A surface rich in lysine and arginine poses a chemical problem: a binder must accommodate those charges while also pairing with exposed backbone and covering the nonpolar patches between them. The target here, a YlxR domain-containing protein from an unclassified Candidatus Epulonipiscium, presents such a site. All structures and binding effects described below are computed, not measured in a laboratory.

Target sequence: MKDKQELIRVVRSNMGTVSIDFTGKSPGRGAYICNNLDCLQRAIKTRGLERSFKTAVPKCIYEELLRQGSV

Starting design, a 93-residue minibinder: HNLLYDAARAAGGDRDKALELMSEVADEIYRRYRDDPQKLEDLQMDMILEFFRLQGIPPPAVIPGPDRDELKSPADFARQTRENMLEAIALAQ

The two are predicted to dock like this:
């Protein structure tokens, strides 16, 4: 499908640890965010990752996601 | 692939029918790709995104995916597909 955008996989491990999955092979529960600034800012504003994972997401994860989308 | 398109067309716009058909497609997808969790996740995401495309509404910024540690059977994948579809709808509001 031509409209599919590049996505970033973020995972929550069974230990509750949240990380960005650059390989696509990490176990645990995944969530996907489109890789552009508008999507990332909306995900942050709505707390989409916290709502999906039902856990807190460290600031460093948001900082890294914003670095990926700013290029 | 054709299964995703056929299921979405058959639902027409009825959320309950879409969820039912997605569960059936998810069962078939798991049977084909049980040894490839990344493919299972890609196809589940494709089903969710196609639903939003056919409804004419934007998908949420965060799209939920399955828990790979809980994928032990076709029923597990079908259940998580339904749950994640409902979650995606809630996140889109």
């Amino acid at each position: 499908m031509k409209d599919k955008q590049e996505l970033i996989r973020v995972v929550r491990s069974n230990m509750g640890t949240v990380s960005i999955d650059f390989t696509g092979k990490s176990p645990g529960r995944g969530a996907y965010i489109c890789n552009n600034l508008d999507c990332l800012q909306r995900a942050i504003k709505t707390r989409g990752l916290e709502r999906s994972f039902k856990t807190a997401v460290p600031k460093c994860i948001y900082e890294e996601l914003l670095r990926q989308g700013s290029v | 692939h054709n299964l995703l398109y056929d299921a979405a067309r058959a639902a027409g716009g009825d959320r309950d029918k879409a969820l039912e058909l997605m569960s059936e497609v998810a069962d078939e997808i798991y049977r084909r790709y049980r040894d490839d969790p990344q493919k299972l996740e890609d196809l589940q995401m494709d089903m969710i995104l196609e639903f939003f495309r056919l409804q004419g509404i934007p998908p949420p910024a965060v799209i939920p995916g399955p828990d790979r540690d809980e994928l032990k059977s076709p029923a597990d994948f079908a259940r998580q597909t339904r749950e994640n579809m409902l979650e995606a709808i809630a996140l889109a509001q």

The binder lays a short strand against target G30 and Y32, with its third and fourth helices making further contacts. Each design adds edits to the best design so far and is compared with it.

The first design combines P58E and R68W, and is predicted to reduce affinity. Both sit in binder loops. R68 hydrogen-bonds to the backbone of target G24, K25, S26 and G28, whereas the tryptophan only grazes G28. E58 makes little contact with target R42. Losing the loop's hydrogen bonds may be the cost, though the two edits cannot be separated. The starting design stays.

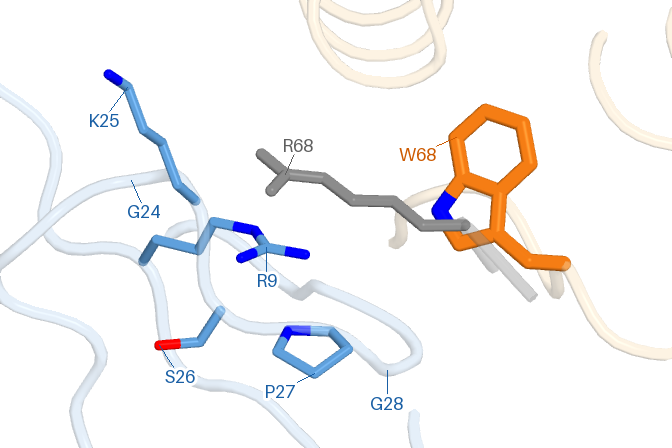
R68W beside target R9 and G24 to G28, with the old side chain gray, the new one orange and target residues blue. Only one of the repeated predictions is pictured each time, with dashes for its possible hydrogen bonds; the text counts only contacts that most of the models share.

D16E with P66V is likely beneficial for binding. Position 16, in the second helix, lies away from the target. Position 66, in the strand, keeps its backbone hydrogen bond to target G30, and neighboring G65 gains one to target R29. Valine suits strands better than proline does, which may help the pairing. Both edits are carried forward.

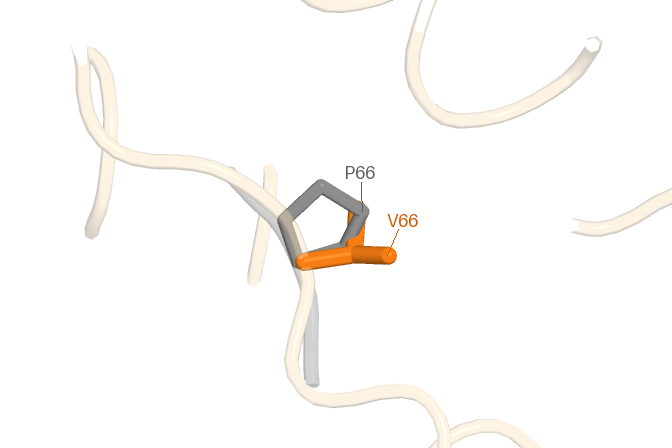
P66V, with no target residue near enough to be drawn.

For R68W with E87L, the computed call is favorable. This time the tryptophan lies against target R9, K25, S26 and P27 and keeps the backbone bond to G28. In the fourth helix, L87 trades glutamate's salt bridge to target R29 for nonpolar contact with R51 and S52, while binder N84 now hydrogen-bonds to R29. The effect of tryptophan seems to depend on its context, or leucine may supply the gain. Both edits are kept.

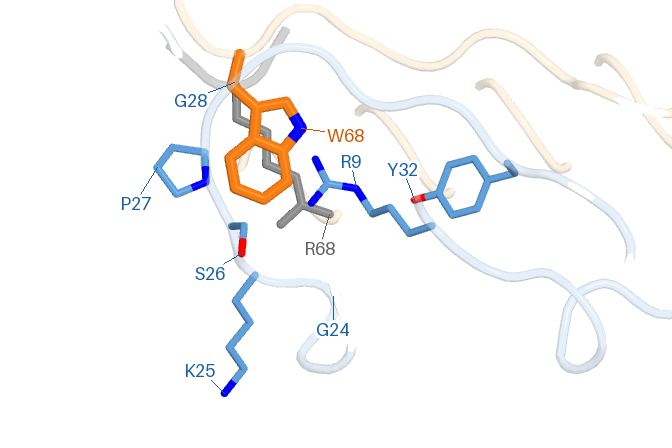
R68W among target R9, G24 to G28 and Y32.

In terms of predicted binding, D42E, D67S and L91D together are a large step backward. E42, in the third helix, loses aspartate's salt bridge to target K4, and S67, in the loop, loses one to target R12. In the fourth helix, D91 forms a salt bridge with target R51 but gives up leucine's packing against G48 and R51. The new charge pair apparently cannot repay these losses.

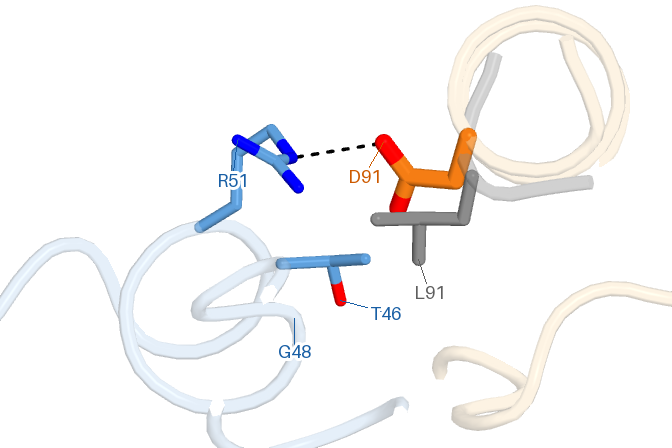
L91D near target T46, G48 and R51.

Within the binder, E41I with L91V sharply decreases modelled affinity. E41, in the third helix, forms a salt bridge with target R9 and a hydrogen bond with Y32; isoleucine retains only nonpolar contact with Y32. The shorter V91 touches target T46 instead of G48 and R51. Either loss could account for the drop.

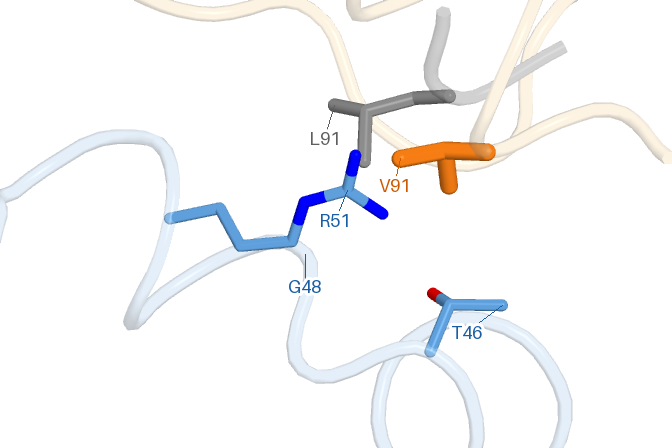
L91V near target T46, G48 and R51.

The design with A18L, M45L and W68R is expected to bind more avidly than the best design so far. L18, in the second helix, does not reach the target. L45, in the third, covers target K4, L7 and Y32 as methionine did. The restored R68 hydrogen-bonds to the backbone of target G24 and S26, despite lying near the positive R9. Those bonds may help, as may leucine's lower flexibility, but no edit is tested alone. All three are carried forward.

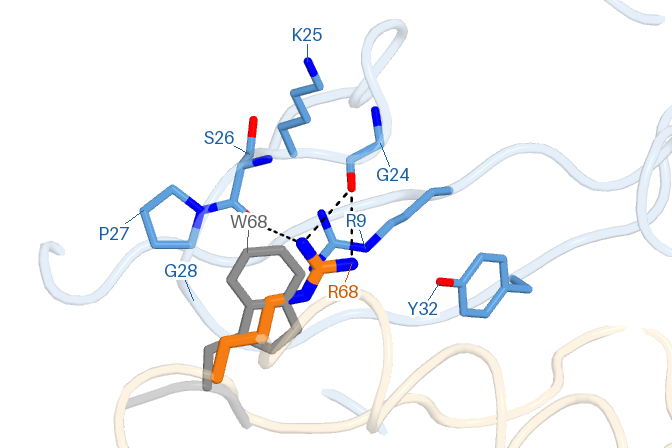
W68R among target R9, G24 to G28 and Y32.

I63M with N84Y is a strongly affinity-reducing change in the prediction. M63 keeps the strand's backbone bond to target Y32 and adds contact with L7. Y84, in the fourth helix, keeps a hydrogen bond to target R29 and also leans against it. Elsewhere, binder G65 loses its bond to R29 and L91 its contact with target G48, suggesting that the new side chains disturb the surrounding fit.

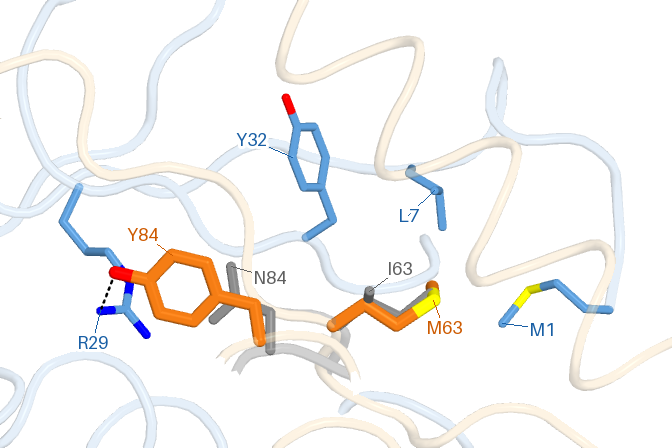
I63M and N84Y with target M1, L7, R29 and Y32.

V62Y with D67A is likely very detrimental to binding. From the strand, V62 nestles among target I33, A43, G48 and L49. Tyrosine loses I33 and A43, reaching A31 and hydrogen-bonding to S52 instead, so it may be too large for this pocket. A67 cannot make the salt bridge to target R12, and binder R68 loses its contacts with target S26 and P27.

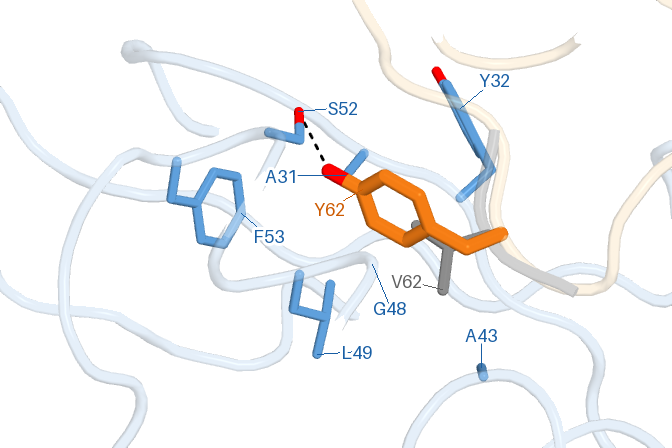
V62Y amid target A31, Y32, A43, G48, L49, S52 and F53.

For D46S with G65A, the computed call is neutral. S46, in the third helix, gives up a salt bridge to target K4. A65 preserves the strand's backbone bonds and adds contact with target G30 and Y32. Both edits may be tolerated, or a gain may cancel a loss. Neither is kept.

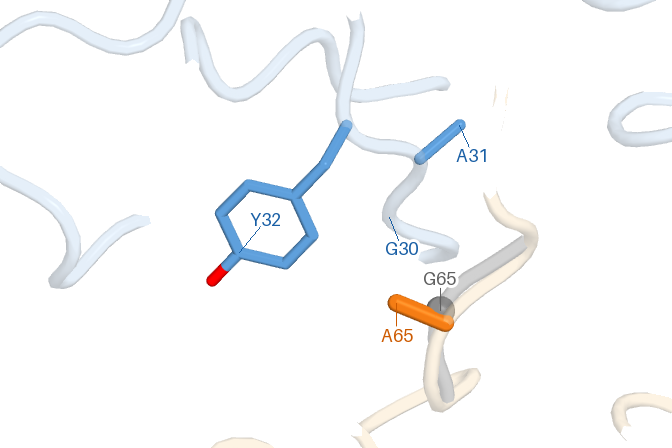
G65A beside target G30, A31 and Y32.

D67S, D69N and L87W together mark a large predicted step backward. Serine again removes the salt bridge to target R12, and R68 again slips from target S26 and P27. Loop position 69 remains at the fringe of the interface, and W87 finds no lasting contact despite its size. The weakened loop is a plausible cause.

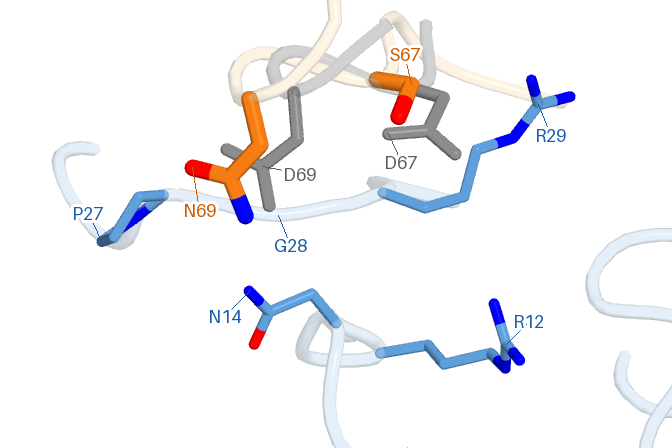
D67S and D69N near target R12, N14 and P27 to R29.

E41N with V66F greatly decreases predicted affinity. Asparagine is shorter than glutamate and uncharged, and it only brushes target R9 and Y32. F66 loses the backbone bond to target G30, while binder R68 loses its bond to target G24. The strand and the adjoining loop both appear to loosen.

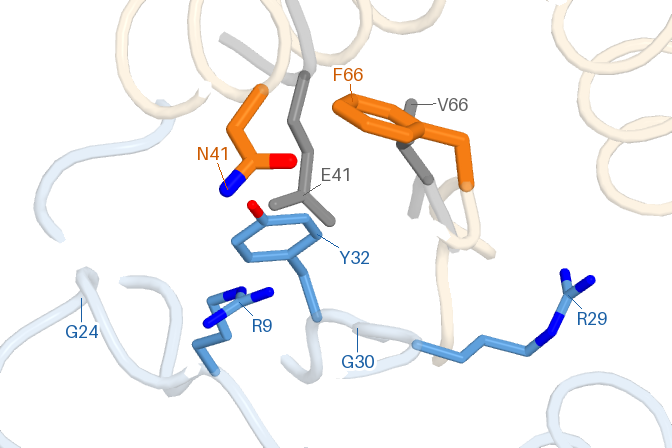
E41N and V66F with target R9, G24, R29, G30 and Y32.

The design with Q38N and E41G is expected to bind less avidly. Both edits lie in the third helix. N38 rests against target K25 instead of hydrogen-bonding to the backbone of G24. Glycine has no side chain to engage target R9 or Y32, and it also tends to destabilize helices. The missing polar contacts offer a reasonable explanation.

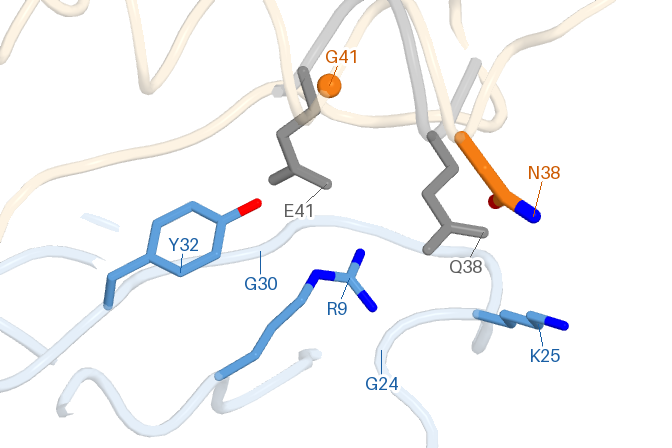
E41G and Q38N near target R9, G24, K25, G30 and Y32.

E41F with I63L is modelled as a strongly affinity-reducing change. Phenylalanine lies against target R9 but replaces neither the salt bridge nor the hydrogen bond to Y32. L63 keeps its backbone pairing and touches target M1. Binder R68 loses its bonds to target G24 and S26, so E41 may also help it settle by offsetting the charge of R9.

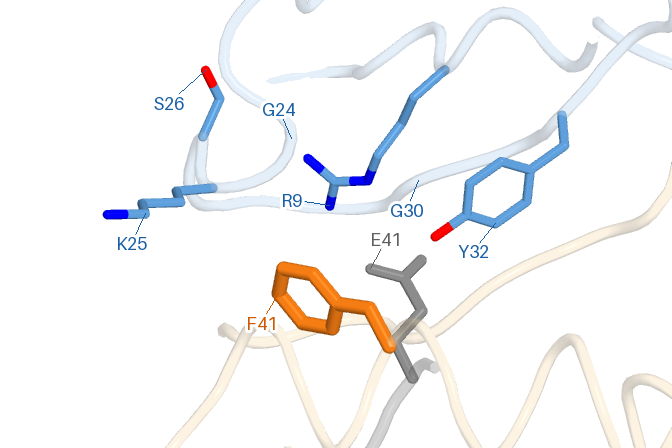
E41F near target R9, G24 to S26, G30 and Y32.

V66F with L91S is likely detrimental to binding. Here F66 keeps the backbone bond to target G30, so phenylalanine does not always break it. S91 hydrogen-bonds to target R51 but loses leucine's packing, and binder D42 loses its salt bridge to target K4. As with aspartate at 91, a polar contact seems a poor substitute for nonpolar coverage.

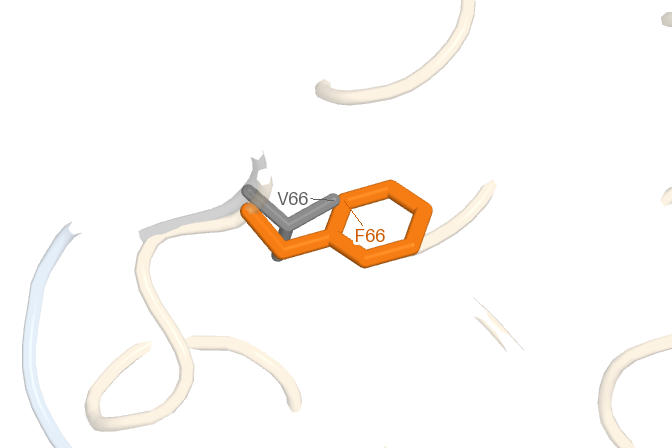
V66F, with no target residue close enough to appear.

For L45F with R68K, the predicted call is unfavorable. F45 touches the same target residues as leucine, but nearby D46 and L49 lose hold of target K4, perhaps because the ring crowds them. K68 bonds to the backbone of target K25 and S26 and loses G24 and P27. Lysine preserves the charge, but may lack the broad, flat end that lets arginine span this loop.

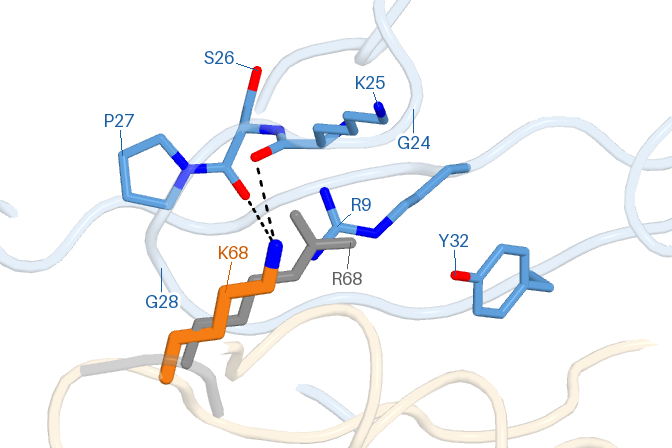
R68K among target R9, G24 to G28 and Y32.

In terms of modelled binding, P59W with D67S is a step backward. W59, in the loop before the strand, gains contact with target K2 and D3. S67 once more forfeits the salt bridge to target R12, with R68 losing S26 and P27. This recurring pattern suggests that D67 helps position its neighbor.

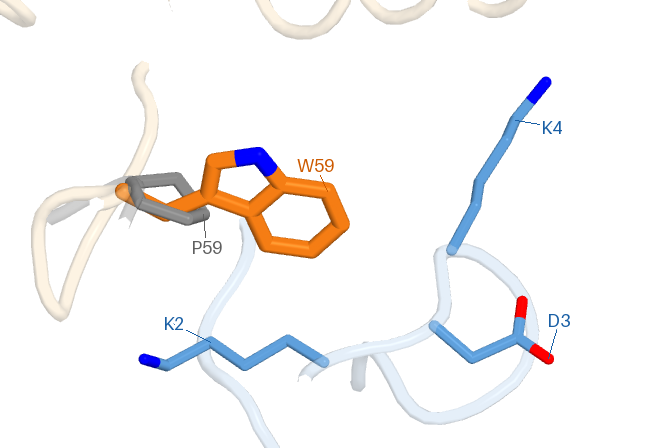
P59W beside target K2, D3 and K4.

Together, I63M, R68H and D69R sharply decrease predicted affinity. M63 again reaches target L7, but the shorter H68 loses arginine's hydrogen bonds and only skims target G28. R69 touches target N14 while bringing positive charge close to R12, which probably repels it. Binder V66 also loses its backbone bond to target G30.

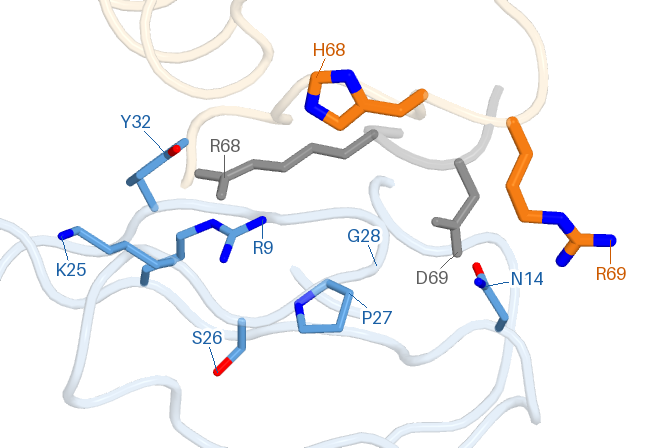
R68H and D69R near target R9, N14, K25 to G28 and Y32.

The design with L49A, V62A and D69N is expected to bind far less avidly. A49, in the third helix, no longer reaches target K4. A62 retains only target G48 of valine's pocket contacts, and N69 stays peripheral. Trimming these nonpolar side chains probably leaves the interface underfilled.

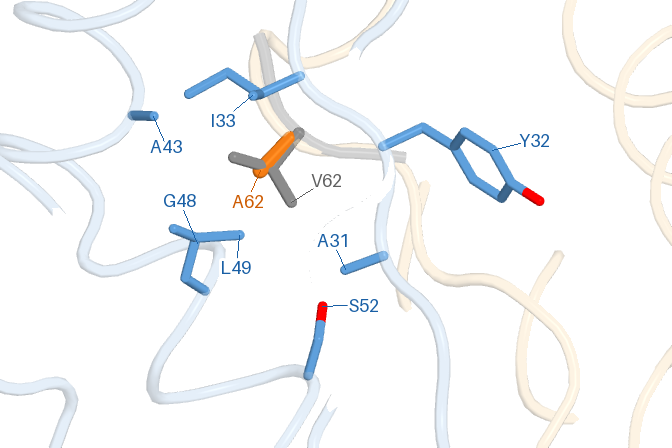
V62A amid target A31 to I33, A43, G48, L49 and S52.

The best design overall is the sixth, which differs from the start by D16E, A18L, M45L, P66V and E87L. Its interface is confidently modelled, and it is predicted to bind far better than the starting design.

Final sequence: HNLLYDAARAAGGDREKLLELMSEVADEIYRRYRDDPQKLEDLQLDMILEFFRLQGIPPPAVIPGVDRDELKSPADFARQTRENMLLAIALAQ

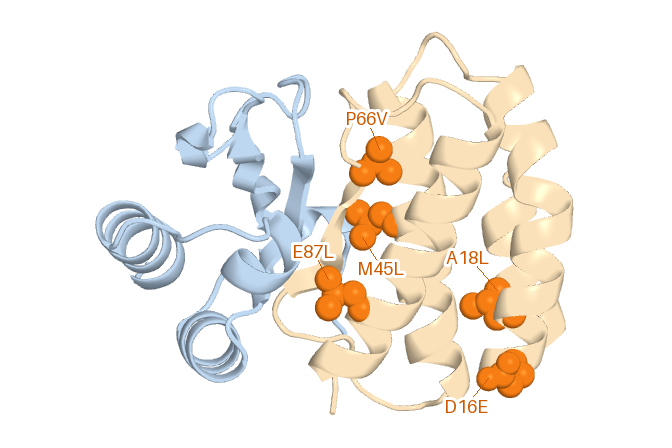
The final complex, with the target pale blue, the binder pale orange and side chains that differ from the start as orange spheres.

Because edits come in groups, the lessons for single positions are inferences. The predictions favor a binder strand that pairs with target R29, G30 and Y32, with isoleucine at 63, a small residue at 65 and valine at 66. Valine at 62 fits the pocket formed by target I33, A43, G48 and L49, where designs with a larger or smaller residue fare much worse.

Around that strand, the predictions favor acids that meet the target's bases: E41 for R9, D67 for R12 and D42 for K4, with D46 apparently more dispensable. Arginine at 68 suits the backbone of the target's G24 to G28 loop, although tryptophan can work in some contexts. Leucines at 45 and 49 cover the region around target K4, and leucine at 91 covers G48 and R51. The predictions argue against removing the acid at 41 or 67, shortening or adding polarity at 91, and placing positive charge beside target R12. They also caution that a larger side chain can add contacts while the design as a whole gets worse.